A minibinder against archaeal OsmC: review of a variant series

The starting design was a helical minibinder of 94 residues, modelled with its first two helices and the loop after them lying against the osmotically inducible protein OsmC from Archaea.

Target sequence: MDGEVCWTADTGYIGETSGGKKFEIYSATSPSPMEMVLHAHAACSLIDVKDGLKHRIDNVDHITIKIESERATESPKVFTSITMKYIVKGTVPEKLVERLIESSHKKYCSVGNMITRSGTSLKWSLEMQTD

Starting design: SFSGLSIAQMIDALLEIDEELERRAARLRGGDGKGPLSPEDQAEIDELQRRIDKQWDRVFDQDFAEDGRHDYGFSEEELEDVYREIEDLFNFLQ

A model of the two together, with the target as the first chain:
């Protein structure tokens, strides 16, 4: 996996994947690198949960992860903790969603495993919504 | 026989097995289902929980392997063992 990040005075920070996907970074309308890492972690887990619900996807209205984090007070101010609140609206079994979240963090979420193996703590909760 | 179940059917069976284990634990606690378990009953529940968790992991490994997310897919022999373990748990917890 490769890519490029470039800065110019005219464009600011622009990322480009090897597949040509471009995105803005660190501006008034784009996230900071730390915000990107935080959201990439939640997105990685959301993808696992959504994919694990594929056999029942017609019964899923939406899945949201609300994320909170704490950072060290001293530079380089790494994440020390991340908390994820999963909100799943639909008629899917709560126990299945719980199992998927657990498996994502334990095994399938590569972004999350990189972060937690560095010493960052992770906590999660689940709220099921029907209607 | 559970041989030949789809991933979705195995997930449904494991969800029912999860519920049956909770009911068994409540029965073993007696009366209102709130008492402490004996050491022997706790050991039984813990071993059943371990076996159930293992089959969840194996079913998810197969499910995500079929999506192409990683290379964990089962041989036919391993898949038959998953069917057998789920069936044994289902029948034991009846």
């Amino acid at each position: 996996m490769d890519g490029e990040v470039c800065w110019t005075a005219d464009t600011g920070y622009i990322g480009e994947t090897s597949g040509g996907k471009k995105f803005e970074i660190y501006s008034a309308t784009s996230p900071s690198p730390m915000e990107m890492v935080l959201h990439a972690h939640a997105a990685c887990s959301l993808i696992d949960v959504k994919d694990g619900l594929k056999h029942r996807i017609d019964n899923v209205d939406h899945i949201t992860i609300k994320i909170e984090s704490e950072r060290a007070t001293e530079s380089p101010k790494v994440f020390t903790s991340i908390t994820m609140k999963y909100i799943v609206k639909g008629t899917v079994p709560e126990k299945l969603v719980e199992r998927l979240i657990e498996s994502s963090h334990k095994k399938y979420c590569s972004v999350g495993n990189m972060i937690t193996r560095s010493g960052t703590s992770l906590k999660w909760s689940l709220e099921m919504q029907t209607d | 026989s559970f041989s030949g179940l789809s991933i979705a059917q195995m997930i449904d069976a494991l969800l029912e097995i999860d519920e049956e284990l909770e009911r068994r634990a409540a029965r073993l606690r007696g009366g209102d289902g709130k008492g402490p378990l004996s050491p022997e009953d706790q050991a039984e529940i813990d071993e059943l929980q371990r076996r159930i968790d293992k089959q969840w992991d194996r079913v998810f490994d197969q499910d995500f392997a079929e999506d192409g997310r990683h290379d964990y897919g089962f041989s036919e022999e391993e898949l038959e063992d998953v069917y057998r373990e789920i069936e044994d748990l289902f029948n034991f917890l009846q």

Binder helix 1 laid I11 and L15 against target L96. Helix 2 ran across the middle of the site, with W56 and F60 on the target helix bearing L96 and R99, and with D61 and F64 at target Y108. The end of helix 2 and the following loop faced the target's acidic D48 and D51. Nothing here was measured: the structures were predicted, and each change's effect was inferred from the modelled interface. Every round changed the binder and was compared with the reference, the best design up to that point.

Round 1. F60L with F64Y was predicted to leave stability about the same. The smaller leucine still reached target L100 and Y108 but gave up L96, R99 and S103. The tyrosine kept the packing of binder F64 and added a hydrogen bond to the backbone of target D48. A loss and a gain may have cancelled, or both may have mattered little. The starting design remained the reference.

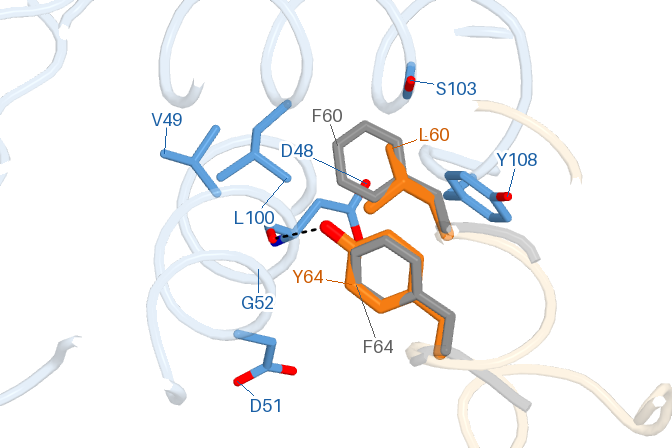
F60L and F64Y are shown with old side chains in gray, new ones in orange, and target residues including D48, L100 and Y108 in blue. Here and below, any dashes link polar atoms that lie close in one sampled model; the text counts only contacts that most of the models share.

Round 2. I7T and R69L together were predicted to stabilize the complex. In the binder loop, R69 had formed salt bridges with target D48 and D51, whereas leucine packed against I47 and D51. Binder F64 also gained contact with target D48, while threonine in helix 1 largely withdrew from target H55. Nonpolar packing may suit this edge of the site better than a flexible charged side chain, although neither change was tested alone. Both were carried forward.

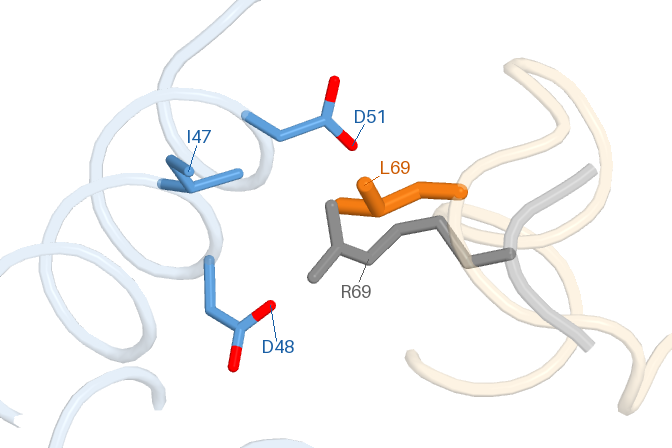
R69L is shown beside target I47, D48 and D51.

Round 3. D67S, at the end of helix 2, was computed to be favorable. The aspartate had paired with target K54 but also sat near the negative charge of target D51. Serine hydrogen-bonded to D51 and stayed against K54, so relief from repulsion probably outweighed the lost salt bridge. This variant became the reference.

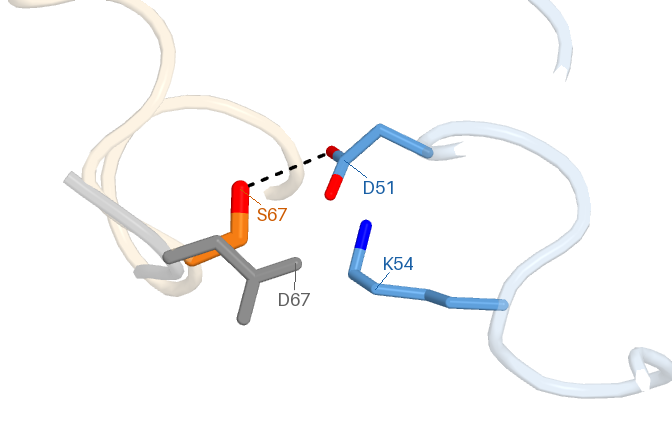
D67S is shown with target D51 and K54.

Round 4. F92Y made no appreciable difference to predicted stability. Neither ring at this helix 3 position had lasting contact with the target. A salt bridge appeared elsewhere, between binder E22 and target K95, without evident benefit, and the change was not kept.

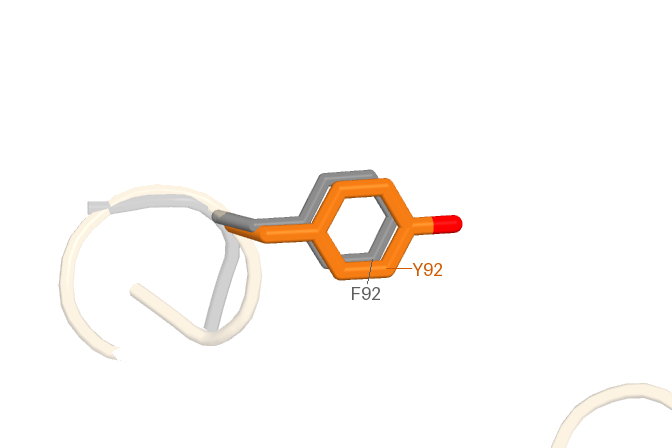
F92Y is shown with no target residue near enough to draw.

Round 5. The pairing of L15A and D57R was predicted to destabilize the complex. Binder L15 had rested on target P93, K95 and L96, all beyond the reach of alanine. In helix 2, arginine only grazed target Y108, where D57 had made a backbone hydrogen bond. The missing hydrophobic packing was a plausible cause, but this round did not separate the changes, and both were dropped.

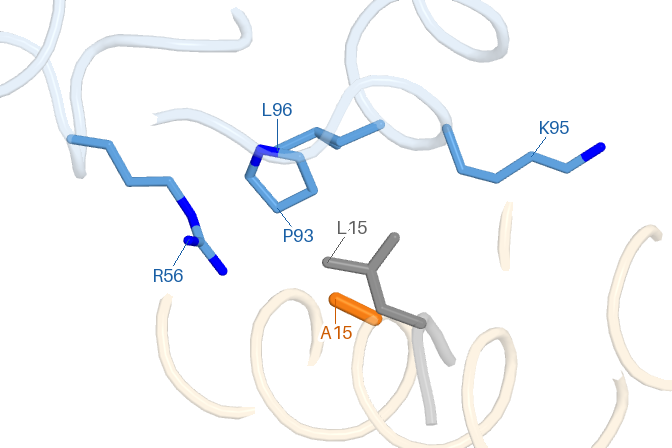
L15A is shown near target R56, P93, K95 and L96.

Round 6. On its own, F60Y was computed to be unfavorable. The ring stayed among target R99, L100, S103 and Y108 but left L96. Binder I11 also lost target L96, and binder L15 lost target P93. The added hydroxyl may have been hard to fit into this largely nonpolar patch, disturbing helix 1 next door. Phenylalanine was retained.

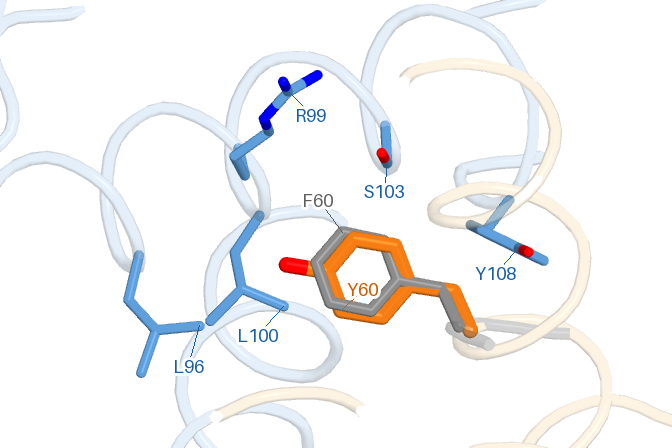
F60Y is shown among target L96, R99, L100, S103 and Y108.

Round 7. With F64Y and L69M, the complex was predicted to be about as stable as the reference. Tyrosine again bonded to the backbone of target D48, and methionine covered target I47 and D51 as leucine had. Both positions seemed to tolerate a similar side chain that preserved the packing. Neither change was adopted.

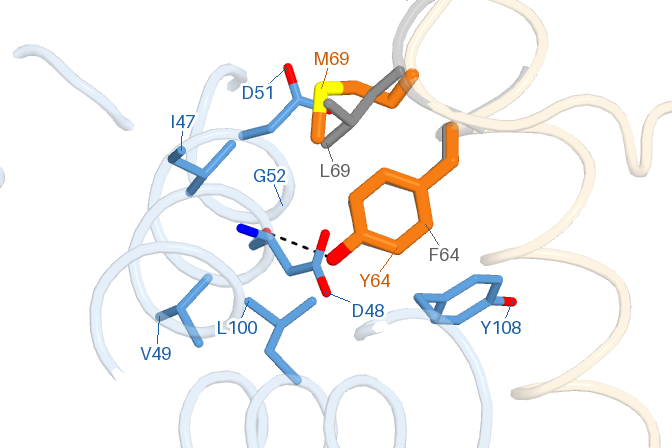
F64Y and L69M are shown with target residues including I47, D48, D51 and Y108.

Round 8. F60W combined with H70T was computed to be unfavorable. Tryptophan gained a hydrogen bond to target S103 but lost R99, and helix 1 shed the same contacts as with F60Y, again suggesting too little room for a larger ring. In the loop, threonine stayed on target Y108 but lacked the histidine's hydrogen bond to target D48. Either change could have contributed, and the reference stood.

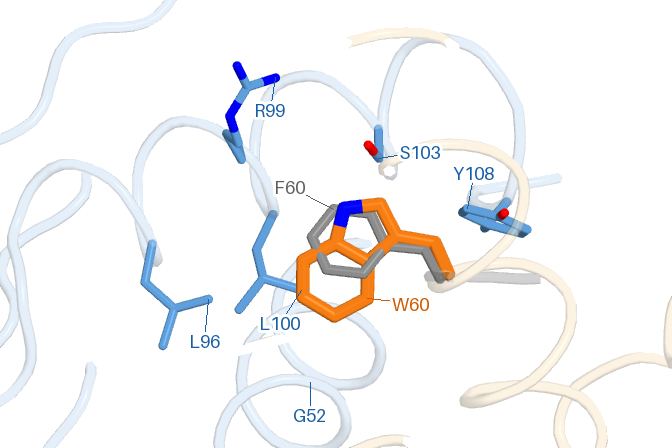
F60W is shown with target residues including L96, R99, S103 and Y108.

Round 9. Destabilization was predicted for D12S with F60Y. In helix 1, serine replaced a salt bridge to target R56 with a hydrogen bond. Binder position 60 and I11 once more parted from target L96. Because F60Y had been unfavorable alone, the cost of D12S, if any, remained unknown. Both were set aside.

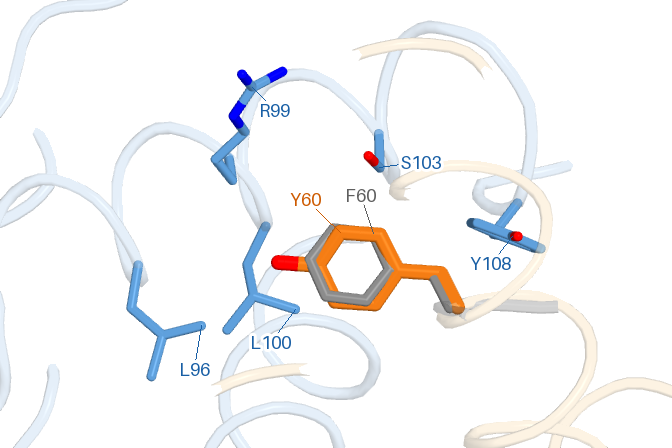
F60Y is shown against target L96, R99, L100, S103 and Y108.

Round 10. S3R and D61P were predicted to destabilize the complex greatly. Binder position 3 made no persistent target contact in either form. Binder D61, however, had held a salt bridge to target K107 and both side-chain and backbone hydrogen bonds to Y108, against which proline merely packed. Proline may also have distorted helix 2, since neighboring F60 lost target Y108. The contacts pointed to D61P as the likelier cause, and neither change was kept.

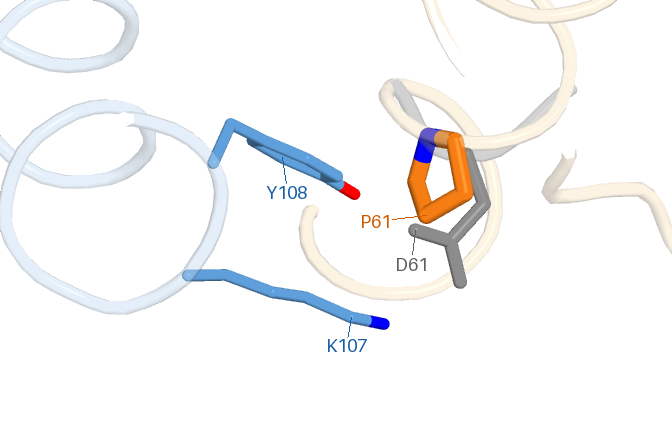
D61P is shown beside target K107 and Y108.

Round 11. D61W with H70S was computed to be strongly unfavorable. Tryptophan lay against target K107 and Y108 and kept the backbone hydrogen bond, but the carboxylate's interactions were gone. Serine lost target D48 and scarcely reached Y108, and binder F60 and F64 each lost some packing. Added bulk apparently could not make up for the polar network around target Y108, though each change's share was unresolved. The reference was unchanged.

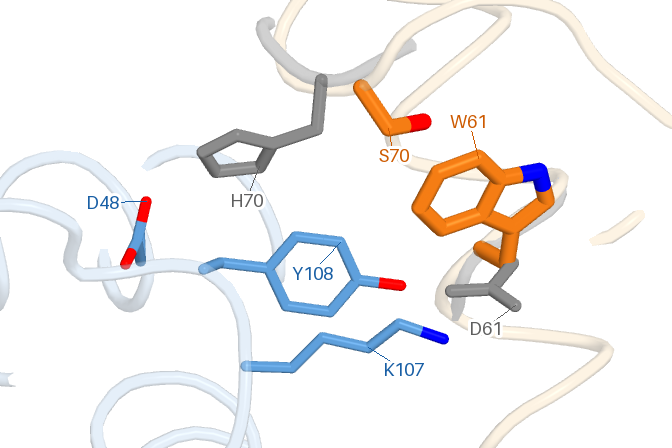
D61W and H70S are shown with target D48, K107 and Y108.

Round 12. The helix 2 changes D53Y and D63Y were predicted to destabilize the complex. Binder position 53 exchanged its salt bridge with target R99 for packing and a hydrogen bond at K106. Position 63 lost its salt bridge with target K54 while spreading over G52, K54 and H55. The new contacts were presumably worth less than one or both charge pairs, and the aspartates stayed.

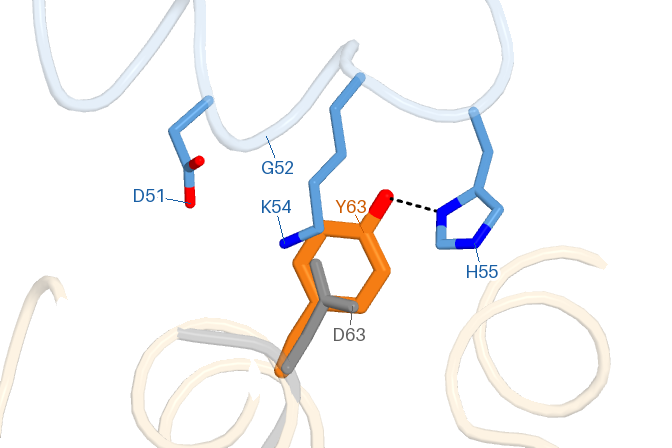
D63Y is shown near target D51, G52, K54 and H55.

Round 13. D57G was computed to be roughly neutral. The backbone hydrogen bond to target Y108 disappeared, so it seemed dispensable. That made L15A the more likely cause in round 5, although arginine at binder position 57 could have carried its own penalty. Glycine was not carried forward.

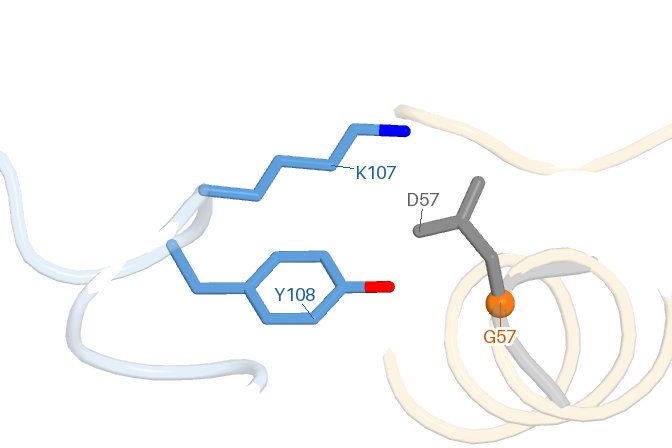
D57G is shown with target K107 and Y108.

Round 14. For F64A with Y72L, a large destabilization was predicted. Binder F64 had spanned target D48, D51, G52 and Y108, whereas alanine only brushed D51. In the loop, leucine kept target Y108 but lost K107, and binder D63 now sat near the like charge of target D51. Removing the central ring probably left a gap, but its effect was not isolated. Both changes were discarded.

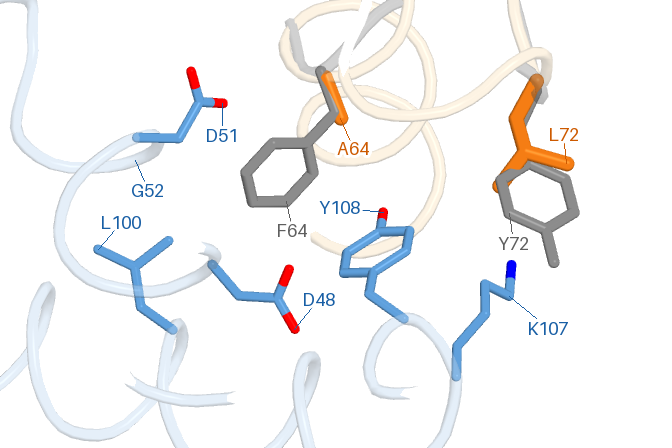
F64A and Y72L are shown with target residues including D48, D51, G52, K107 and Y108.

Round 15. H70Y with F74L was predicted to stabilize the complex. Like histidine, tyrosine hydrogen-bonded to target D48 and lay against Y108, but it also packed on D48 and bonded to the Y108 backbone. Binder loop position 74 had no sustained target contact before or after. The longer reach of tyrosine was therefore the likelier explanation, though an indirect effect of F74L was not excluded. Both entered the reference.

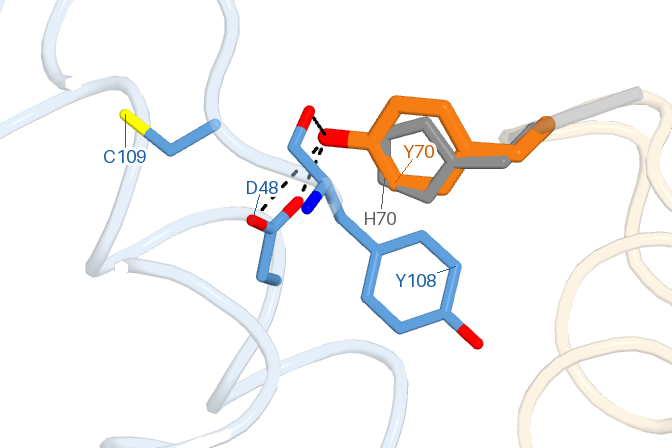
H70Y is shown beside target D48, Y108 and C109.

Round 16. L15R together with F60L was computed to be unfavorable. Arginine still touched target P93 and L96 but brought a positive charge close to target R56. Leucine at binder position 60 retained only target L100, and binder I11 lost target L96. F60L had been tolerated alongside F64Y in round 1, so repulsion, thinner packing in this setting, or both may have been responsible. The pair was not kept.

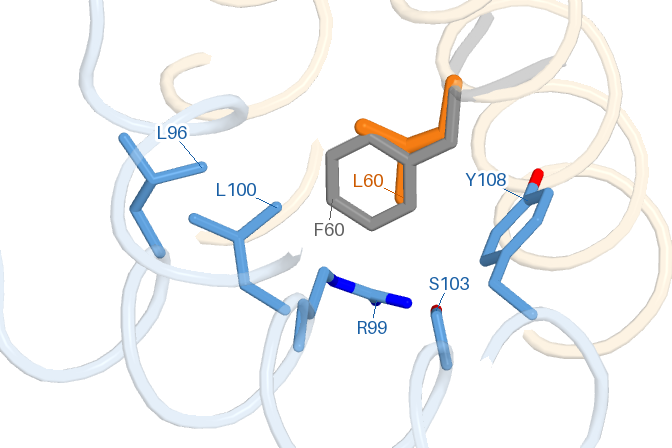
F60L is shown among target L96, R99, L100, S103 and Y108.

The best design overall came from round 15 and carried I7T, D67S, R69L, H70Y and F74L. It was predicted to form a far more stable complex than the starting design, and its interface was modelled with confidence.

Final design: SFSGLSTAQMIDALLEIDEELERRAARLRGGDGKGPLSPEDQAEIDELQRRIDKQWDRVFDQDFAESGLYDYGLSEEELEDVYREIEDLFNFLQ

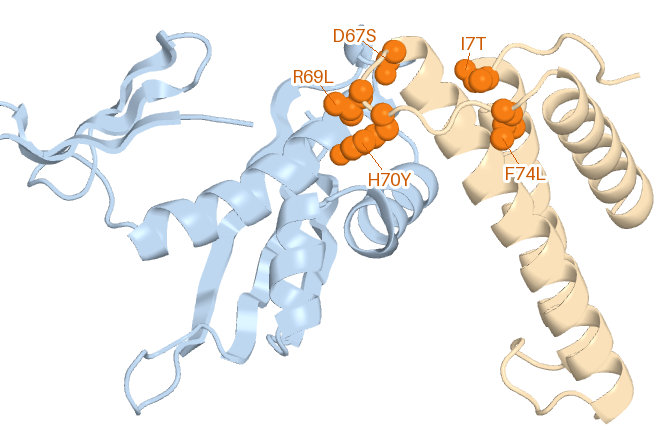
The final complex is shown with the target in pale blue, the binder in pale orange, and side chains that differ from the start as orange spheres.

Against this target, the predictions favored a hydrophobic center bordered by well-matched polar groups. Phenylalanine suited binder position 60, between target L96 and Y108, and either phenylalanine or tyrosine suited position 64, over target G52. They also favored leucine at binder position 15 and aspartate at 61, facing target K107 and Y108, with the aspartates at 53 and 63 left in place. Near target I47, D48 and D51, the preferred binder residues were serine at 67, leucine or methionine at 69, and tyrosine at 70, with Y72 retained. Binder I11 and W56 also packed at the interface but were never varied.

The predictions disfavored rings larger than phenylalanine at binder position 60, proline or tryptophan at 61, alanine at 15 or 64, and like charges beside target D51 or R56. Most of these preferences rested on paired changes, and the most direct evidence was for serine over aspartate at 67 and phenylalanine over tyrosine at 60.